Scientist: The target is the Fe-S cluster assembly protein HesB from a Pseudonocardiales bacterium.

Target sequence: MLTVTEAAARAINSLVTKNQMPEGAGLRIAPQSHTTRSEGLGLSIAAHPADDDTVLETHDGAKVFLASNVVYDLHEQQLDVEPLGEEEVRFFVDRRPKD

Starting antibody Fv, with heavy (HC) and light (LC) chains each numbered sequentially: VH: EVQLVESGGGLIQPGGSLRLSCVVSGFTRGKAASSWIRQAPGKGLEWVSVINVGGSTYYADSVKGRFTISRDSSQNTLYLQMNSLRAEDTAVYYCARLYVFAVAWGQGTLVTVSS VL: DIQMTQSPSPLSASVGDRVTITCQASQDIDNYLNWYQQKPGKAPKLLIHDAFLLAAGVPSRFSGSGSGTDFTFTISSLQPEDIATYYCQQDYTDRLTFGGGTKVEIK

Predicted starting complex, target first:
């Protein structure tokens, strides 16, 4: 199952709050058929999960929605963020550290 | 934090060649697409080229066949090889690194094509 | 290529005014539409991505809406520091085309 770092959870909550998204909004991860930014995986902010999404919730209340057809690809992966500048972060998915 | 620095701009005569470089520092985890965008003096932004995460390349029609985008194996340096330069290629050239919810830009490097 | 048409250009407004800029795509691009701000001598700055999501550090007076072919960018109360040129840009395809830009000036 995908792990969500505390930093990523805070970033999701910040995006949801800043954009005044409805209650229950979260980060959705799904296949991306055509994009330059995240070939193979698409990340977006969604107001609610799709019917068949797997829903993860962090202890900070951040929600992550996984499309059914990416769940197996996200096994042992981690959703994390890194700074791009003073207030900007980038989201990325990579292999979860062992140990 | 990610920082991008372009170099290689300058003055060149029509028909000449230049190679632009863009060095990315500060963060190397994960993959990102990279692009060149240009802006002629007093004009708007014009997309020039992209190399996506998987390595596929795409070009604006105005530069296709003359310009080549590439990156080194580390993916820390982006290149634009510009051949058969024309006066209309005169512009500030920006490199950009494309993240899902963010874009990092360089400061730009000026290319002037004039006789 | 997907052509992006912005209007108005240019635009003059007073401090405190609501400013609206539109962008039309030549084909359906879902919500793959970004808005950039550029001040003279500076690199562009991403303000809005995915048509409506504010980038980090961007003030809440900026907003975006739309999907498909018709998109709107709004400054709810124009401030002096908002003098800039604004661009829409699609990333629905790998050919990342920009609109022609809208220069916003204070009367």
């Amino acid at each position: 199952m995908l792990t969500v770092t505390e930093a990523a959870a805070r970033a999701i909550n910040s995006l949801v709050t800043k954009n005044q998204m409805p209650e229950g909004a979260g980060l959705r991860i799904a296949p991306q058929s055509h994009t330059t930014r995240s070939e193979g995986l698409g990340l977006s902010i969604a107001a609610h999960p799709a019917d068949d999404d797997t829903v993860l919730e962090t202890h900070d209340g951040a929600k992550v929605f996984l499309a059914s057809n990416v769940v197996y690809d996200l096994h042992e992966q981690q959703l994390d963020v890194e700074p791009l500048g003073e207030e900007e972060v980038r989201f990325f998915v990579d292999r979860r550290p062992k140990d | 934090e990610v920082q991008l620095v372009e170099s290689g701009g300058g003055l060149i005569q029509p028909g000449g060649s230049l190679r632009l470089s863009c060095v990315v520092s500060g963060f190397t985890r994960g993959k990102a697409a990279s692009s060149w965008i240009r802006q002629a003096p007093g004009k708007g932004l014009e997309w020039v080229s992209v190399i996506n995460v998987g390595g596929s390349t795409y070009y604006a029609d105005s530069v296709k066949g003359r310009f080549t985008i590439s990156r080194d194996s580390s993916q820390n340096t982006l290149y634009l090889q510009m051949n058969s330069l024309r006066a209309e290629d005169t512009a500030v050239y920006y490199c950009a690194r494309l993240y899902v919810f963010a874009v990092a830009w360089g400061q730009g490097t000026l290319v002037t094509v004039s006789s | 290529d997907i052509q992006m048409t912005q209007s108005p250009s240019p635009l003059s407004a007073s401090v405190g005014d609501r400013v609206t800029i539109t962008c039309q795509a030549s084909q359906d691009i879902d919500n793959y539409l970004n808005w950039y701000q550029q001040k003279p001598g500076k690199a562009p700055k991403l303000l809005i991505h995915d048509a409506f999501l504010l980038a980090a550090g961007v003030p809440s007076r900026f907003s975006g809406s739309g999907s498909g072919t018709d998109f709107t960018f709004t400054i709810s109360s124009l401030q002096p520091e908002d003098i800039a040129t604004y661009y829409c840009q699609q990333d629905y395809t790998d050919r990342l085309t920009f609109g022609g830009g809208t220069k916003v000036e204070i009367k």

Colleague: All structures and binding changes here are computational predictions, not measurements.

Scientist: The first step pairs LC Y32E in CDR-L1 with LC L53F in CDR-L2. How does it fare?

Colleague: It scores below the starting design, which remains the parent sequence. LC Y32 grazes target Q32, and LC L53 rests against target N19 and I45. The variant has no reliable pose, so its contacts cannot show whether the new charge or the bulkier ring is responsible.

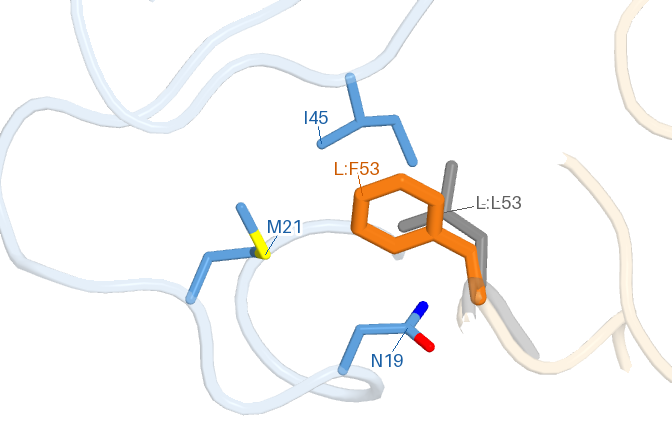
LC L53F near target N19, M21 and I45, with the old side chain gray, the new one orange and target residues blue. In every panel, a dashed line is a polar contact in that particular model; a bond that most other predictions lack is treated as absent in the text.

Scientist: What about LC L54E with LC A55L, both in CDR-L2?

Colleague: That pair ranks far better and becomes the parent sequence. Like the leucine before it, LC E54 lies against target K18 and hydrogen-bonds through its backbone to target N19, but it adds a negative charge that plausibly suits the lysine. LC L55 brushes target L15 as well as K18. Farther away, HC Y58 gains a hydrogen bond to target T36, and LC D94 settles against target T35. Neither swap can take the credit alone.

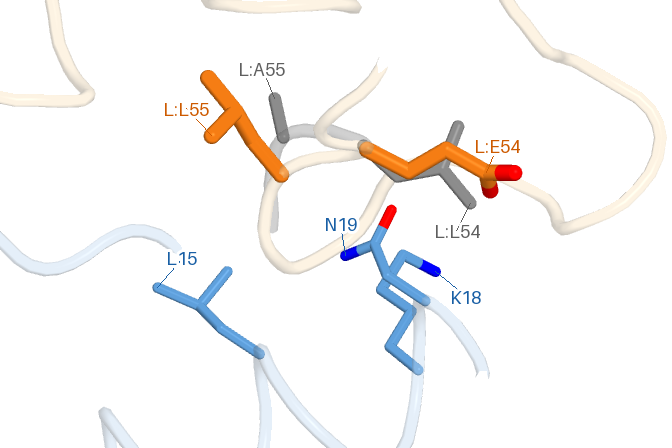
LC L54E and LC A55L with target L15, K18 and N19.

Scientist: And LC D91S together with LC T93N, in CDR-L3?

Colleague: They are predicted to stabilize the complex, and both carry forward. LC D91 gives up its salt bridge to target R37, but LC S91 and LC N93 each bond to that arginine through the backbone, whereas LC T93 only skimmed target H34 and T35. LC D94 takes over the salt bridge, so the loop seems to hold the arginine more fully while still offering it a countercharge.

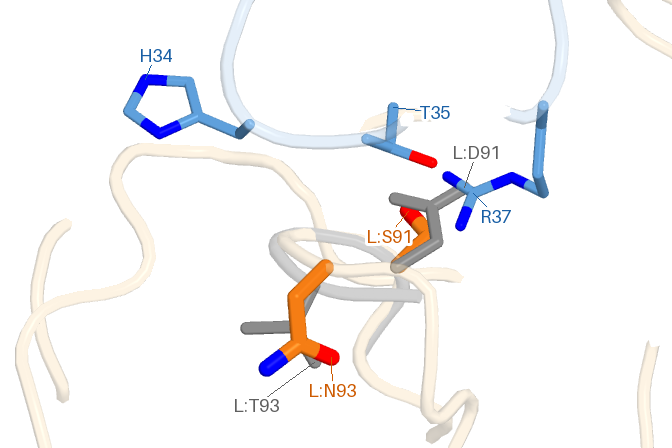
LC D91S and LC T93N with target H34, T35 and R37.

Scientist: What does HC L98N do in CDR-H3?

Colleague: It scores far below the parent sequence and is dropped. The leucine has only a glancing contact with target R37, and the asparagine makes no lasting one. However, HC A33 loses its packing against target R37, and HC N52 loses its hold on target T36. The hydrophobic leucine may therefore support the neighboring loops.

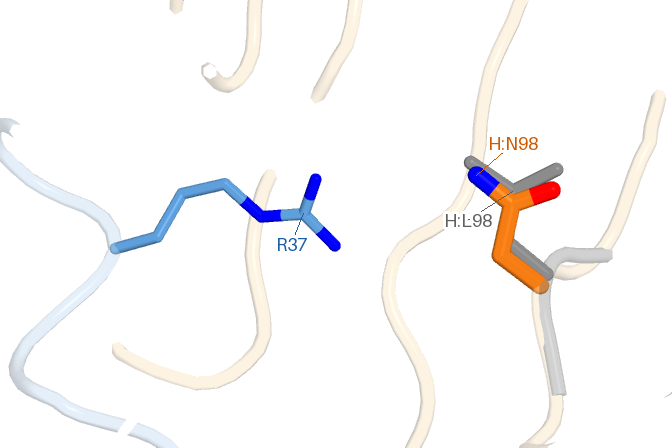
HC L98N with target R37.

Scientist: Suppose HC R29I in CDR-H1 comes with LC F52Y in CDR-L2.

Colleague: The result ranks far worse, so neither stays. HC R29 forms salt bridges with target D80, E82 and D94, which isoleucine cannot do. LC F52 sits against target M21, where tyrosine would add a polar hydroxyl. The lost charge is a likely contributor, but the variant cannot be placed with confidence and this step does not separate the swaps.

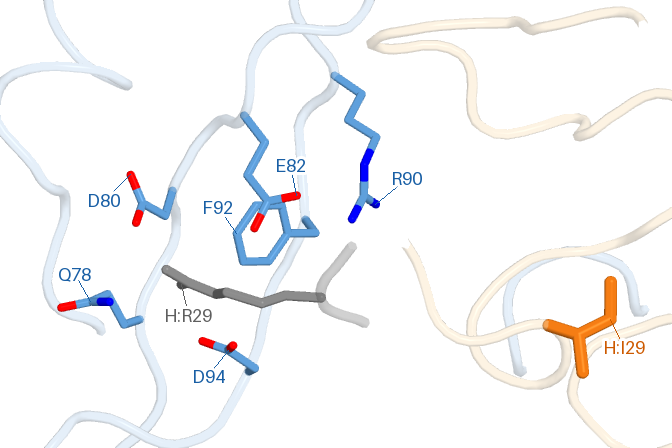
HC R29I overlaid on the parent pose, with target D80, E82, R90, F92 and D94.

Scientist: How does LC Y32T do on its own?

Colleague: It is predicted to destabilize the complex greatly, and the tyrosine stays. In the current parent sequence the ring leans on target H34, while the shorter threonine finds no steady partner. LC D94 also loses a hydrogen bond to target T36. The ring's reach appears to help secure this target loop.

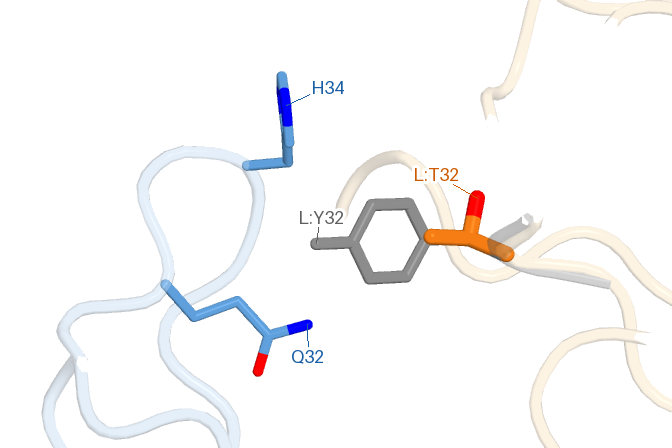
LC Y32T with target Q32 and H34.

Scientist: What happens with HC V103A in CDR-H3 plus LC D94S in CDR-L3?

Colleague: This step falls far below the parent sequence in score and is discarded. HC V103 only brushes target L84, but LC D94 hydrogen-bonds to target T35 and T36 and pairs with target R37. Serine is shorter and uncharged, so it probably cannot maintain that network. No dependable pose emerges, and the valine could matter too.

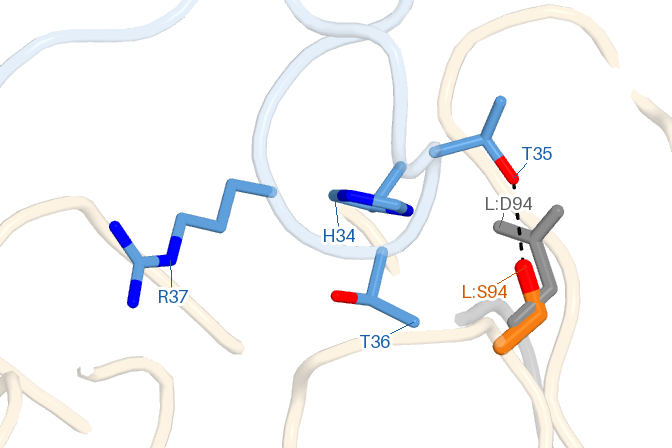
LC D94S with target H34, T35, T36 and R37.

Scientist: And HC V100Y, in the middle of CDR-H3?

Colleague: It ranks better and joins the parent sequence. Valine packs against target L43. Tyrosine keeps that contact, extends to target L41 and F91, and hydrogen-bonds to the backbone of target L41. A large ring with a polar tip seems well suited to these hydrophobic strand residues, even though HC A33 and HC N52 lose contacts around target T36 and R37.

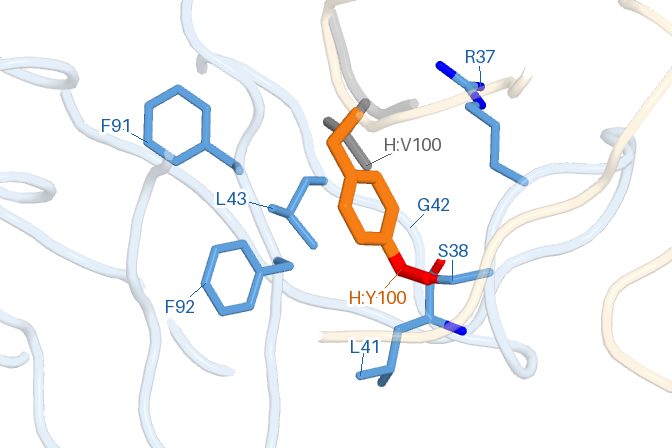
HC V100Y with target L41, L43 and F91.

Scientist: Back in CDR-L3, what comes of LC N93G?

Colleague: The glycine scores above the parent sequence and is kept. By now LC N93 only grazes target H34 and T36, and glycine restores the backbone hydrogen bond to target R37. HC A33 and HC N52 regain their lost contacts, although HC Y100 stops packing against target L41. Glycine's flexibility may help the backbone turn toward the arginine.

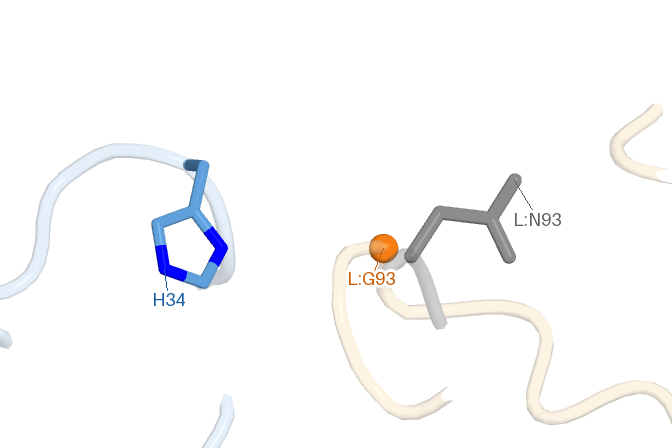
LC N93G with target H34.

Scientist: How about LC D50Y in CDR-L2 with LC S91R in CDR-L3?

Colleague: Together they are predicted to destabilize the complex severely, so both are left out. LC D50 lightly touches target L43 and S44, and tyrosine gains no stable contact there. LC R91 keeps the backbone bond to target R37 but puts a second positive charge beside it. Repulsion is a reasonable explanation, though the tyrosine's share is unknown.

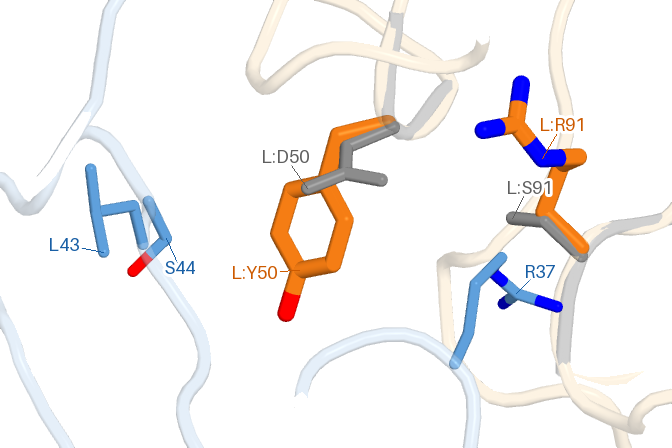
LC S91R and LC D50Y with target R37, L43 and S44.

Scientist: What if LC G93R is combined with LC D94S?

Colleague: That ranks far worse, and the parent sequence stands. LC G93 bonds to target R37 and LC D94 grips target T35 and T36, while the variant yields no trustworthy pose. Both swaps make the loop more positive near the target's arginine, which is probably unfavorable. LC D94S has now appeared in two poorly ranked pairs, but neither isolates it.

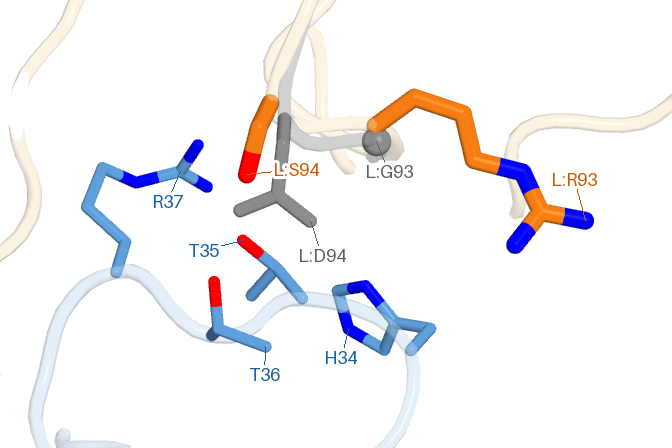
LC D94S and LC G93R overlaid on the parent pose, with target H34, T35, T36 and R37.

Scientist: Where does HC R29L land when paired with HC Y99I in CDR-H3?

Colleague: It scores far below the parent sequence and is set aside. Leucine cannot reproduce the salt bridges from HC R29 to target D80 and D94, and isoleucine removes the ring lying against target L84 and R90. The variant's placement is uncertain, and either loss could be to blame.

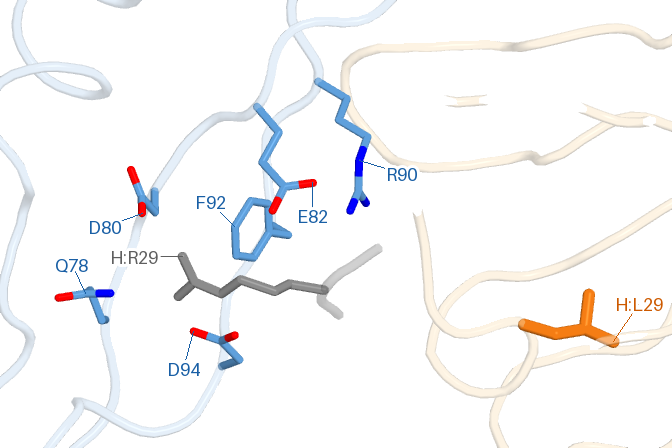
HC R29L overlaid on the parent pose, with target D80, E82, R90, F92 and D94.

Scientist: What is the effect of HC A102V in CDR-H3?

Colleague: It ranks worse, so alanine remains. Alanine touches target R90, and valine reaches both that residue and target L84. HC E1 and HC F27 also gain packing against target G85 and E82, respectively. These added contacts do not explain the lower ranking.

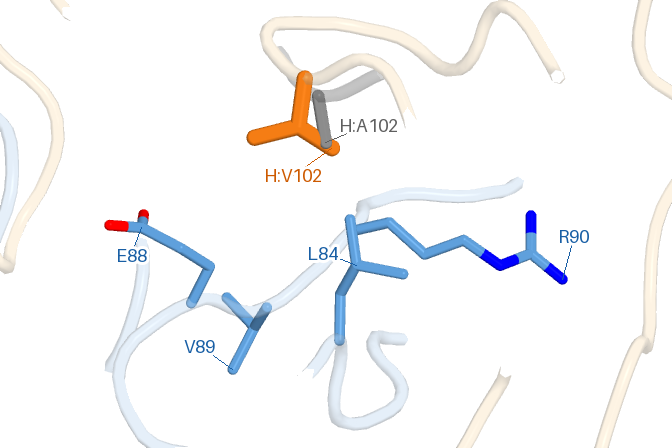
HC A102V with target L84, E88, V89 and R90.

Scientist: And HC R29A as a single swap?

Colleague: It is predicted to destabilize the complex and is not kept. Alanine preserves the backbone hydrogen bond to target R90 and the contact with target F92, but loses the salt bridges to target D80 and D94 and the packing against target E82. New contacts from HC E1 to target G85 and from LC L96 to target R37 apparently do not compensate.

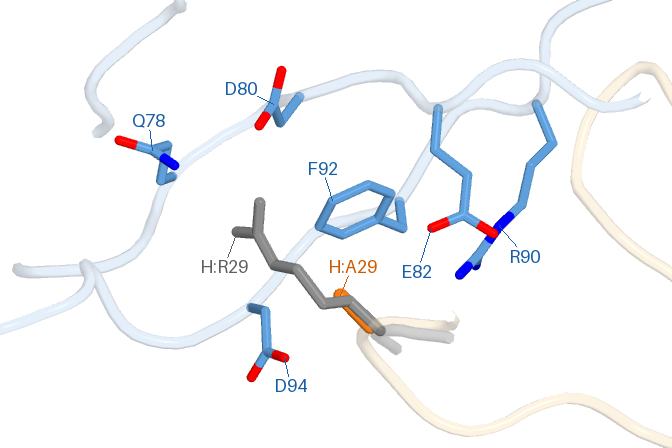
HC R29A with target D80, E82, R90, F92 and D94.

Scientist: What does HC R29D do at the same position?

Colleague: It ranks far worse than the parent sequence, so arginine stays. There is no convincing pose, but aspartate would face the target's acidic D80, E82 and D94. That fits the milder result with alanine: removing the attraction seems costly, and replacing it with repulsion more so.

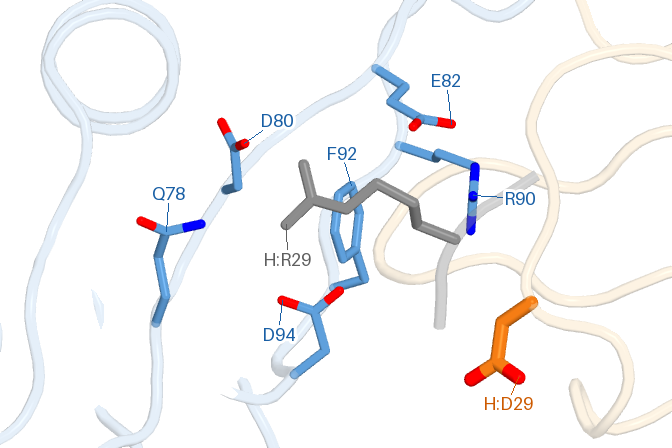
HC R29D overlaid on the parent pose, with target D80, E82, R90, F92 and D94.

Scientist: How does HC Y99R compare with the parent sequence?

Colleague: It scores far below and is rejected. The tyrosine lies against target L84 and R90, whereas the variant has no well-defined pose. Arginine would bring a positive charge next to target R90 and remove a flat aromatic surface, and either could hurt.

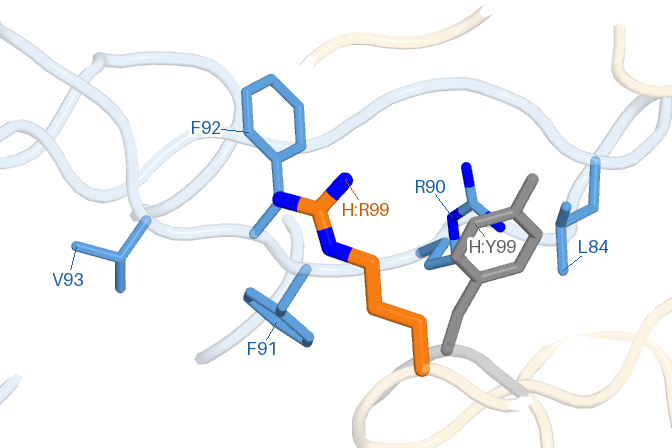
HC Y99R with target L84, R90, F91 and F92.

Scientist: Which design is best overall?

Colleague: The one carrying HC V100Y with LC L54E, A55L, D91S and T93G, the glycine arriving by way of asparagine. It ranks far better than the start, and its interface is predicted with confidence.

Its sequence: VH: EVQLVESGGGLIQPGGSLRLSCVVSGFTRGKAASSWIRQAPGKGLEWVSVINVGGSTYYADSVKGRFTISRDSSQNTLYLQMNSLRAEDTAVYYCARLYYFAVAWGQGTLVTVSS VL: DIQMTQSPSPLSASVGDRVTITCQASQDIDNYLNWYQQKPGKAPKLLIHDAFLELAGVPSRFSGSGSGTDFTFTISSLQPEDIATYYCQQSYGDRLTFGGGTKVEIK

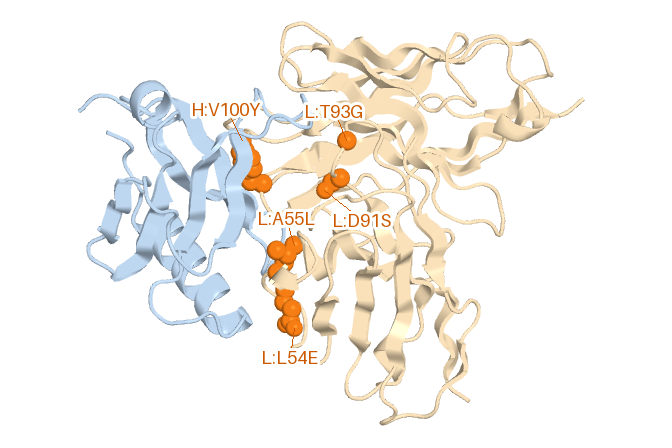
The whole final complex, with the target pale blue, the binder pale orange and side chains that differ from the start as orange spheres.

Scientist: So what does this target want from a binder?

Colleague: The predictions favor arginine at HC 29, facing target D80 and D94, and an aromatic CDR-H3. HC Y99 covers target L84 and R90, HC Y100 reaches target L43, F91 and the L41 backbone, and the unvaried HC F101 sits among target L27, L43, I45 and F91.

Along the target loop from H34 to R37, they favor tyrosine at LC 32, small residues at LC 91 and 93 that bond through the backbone, and probably aspartate at LC 94. Near target K18 they favor LC E54 and L55 as a pair, with the glutamate forming a salt bridge to that lysine in the final model.

They argue against an acid at HC 29, arginine at HC 99 and, judging from paired swaps, added positive charge near target R37. They also favor leaving HC L98 and HC A102 alone: a residue with little direct contact can still matter, and extra contact need not improve predicted binding.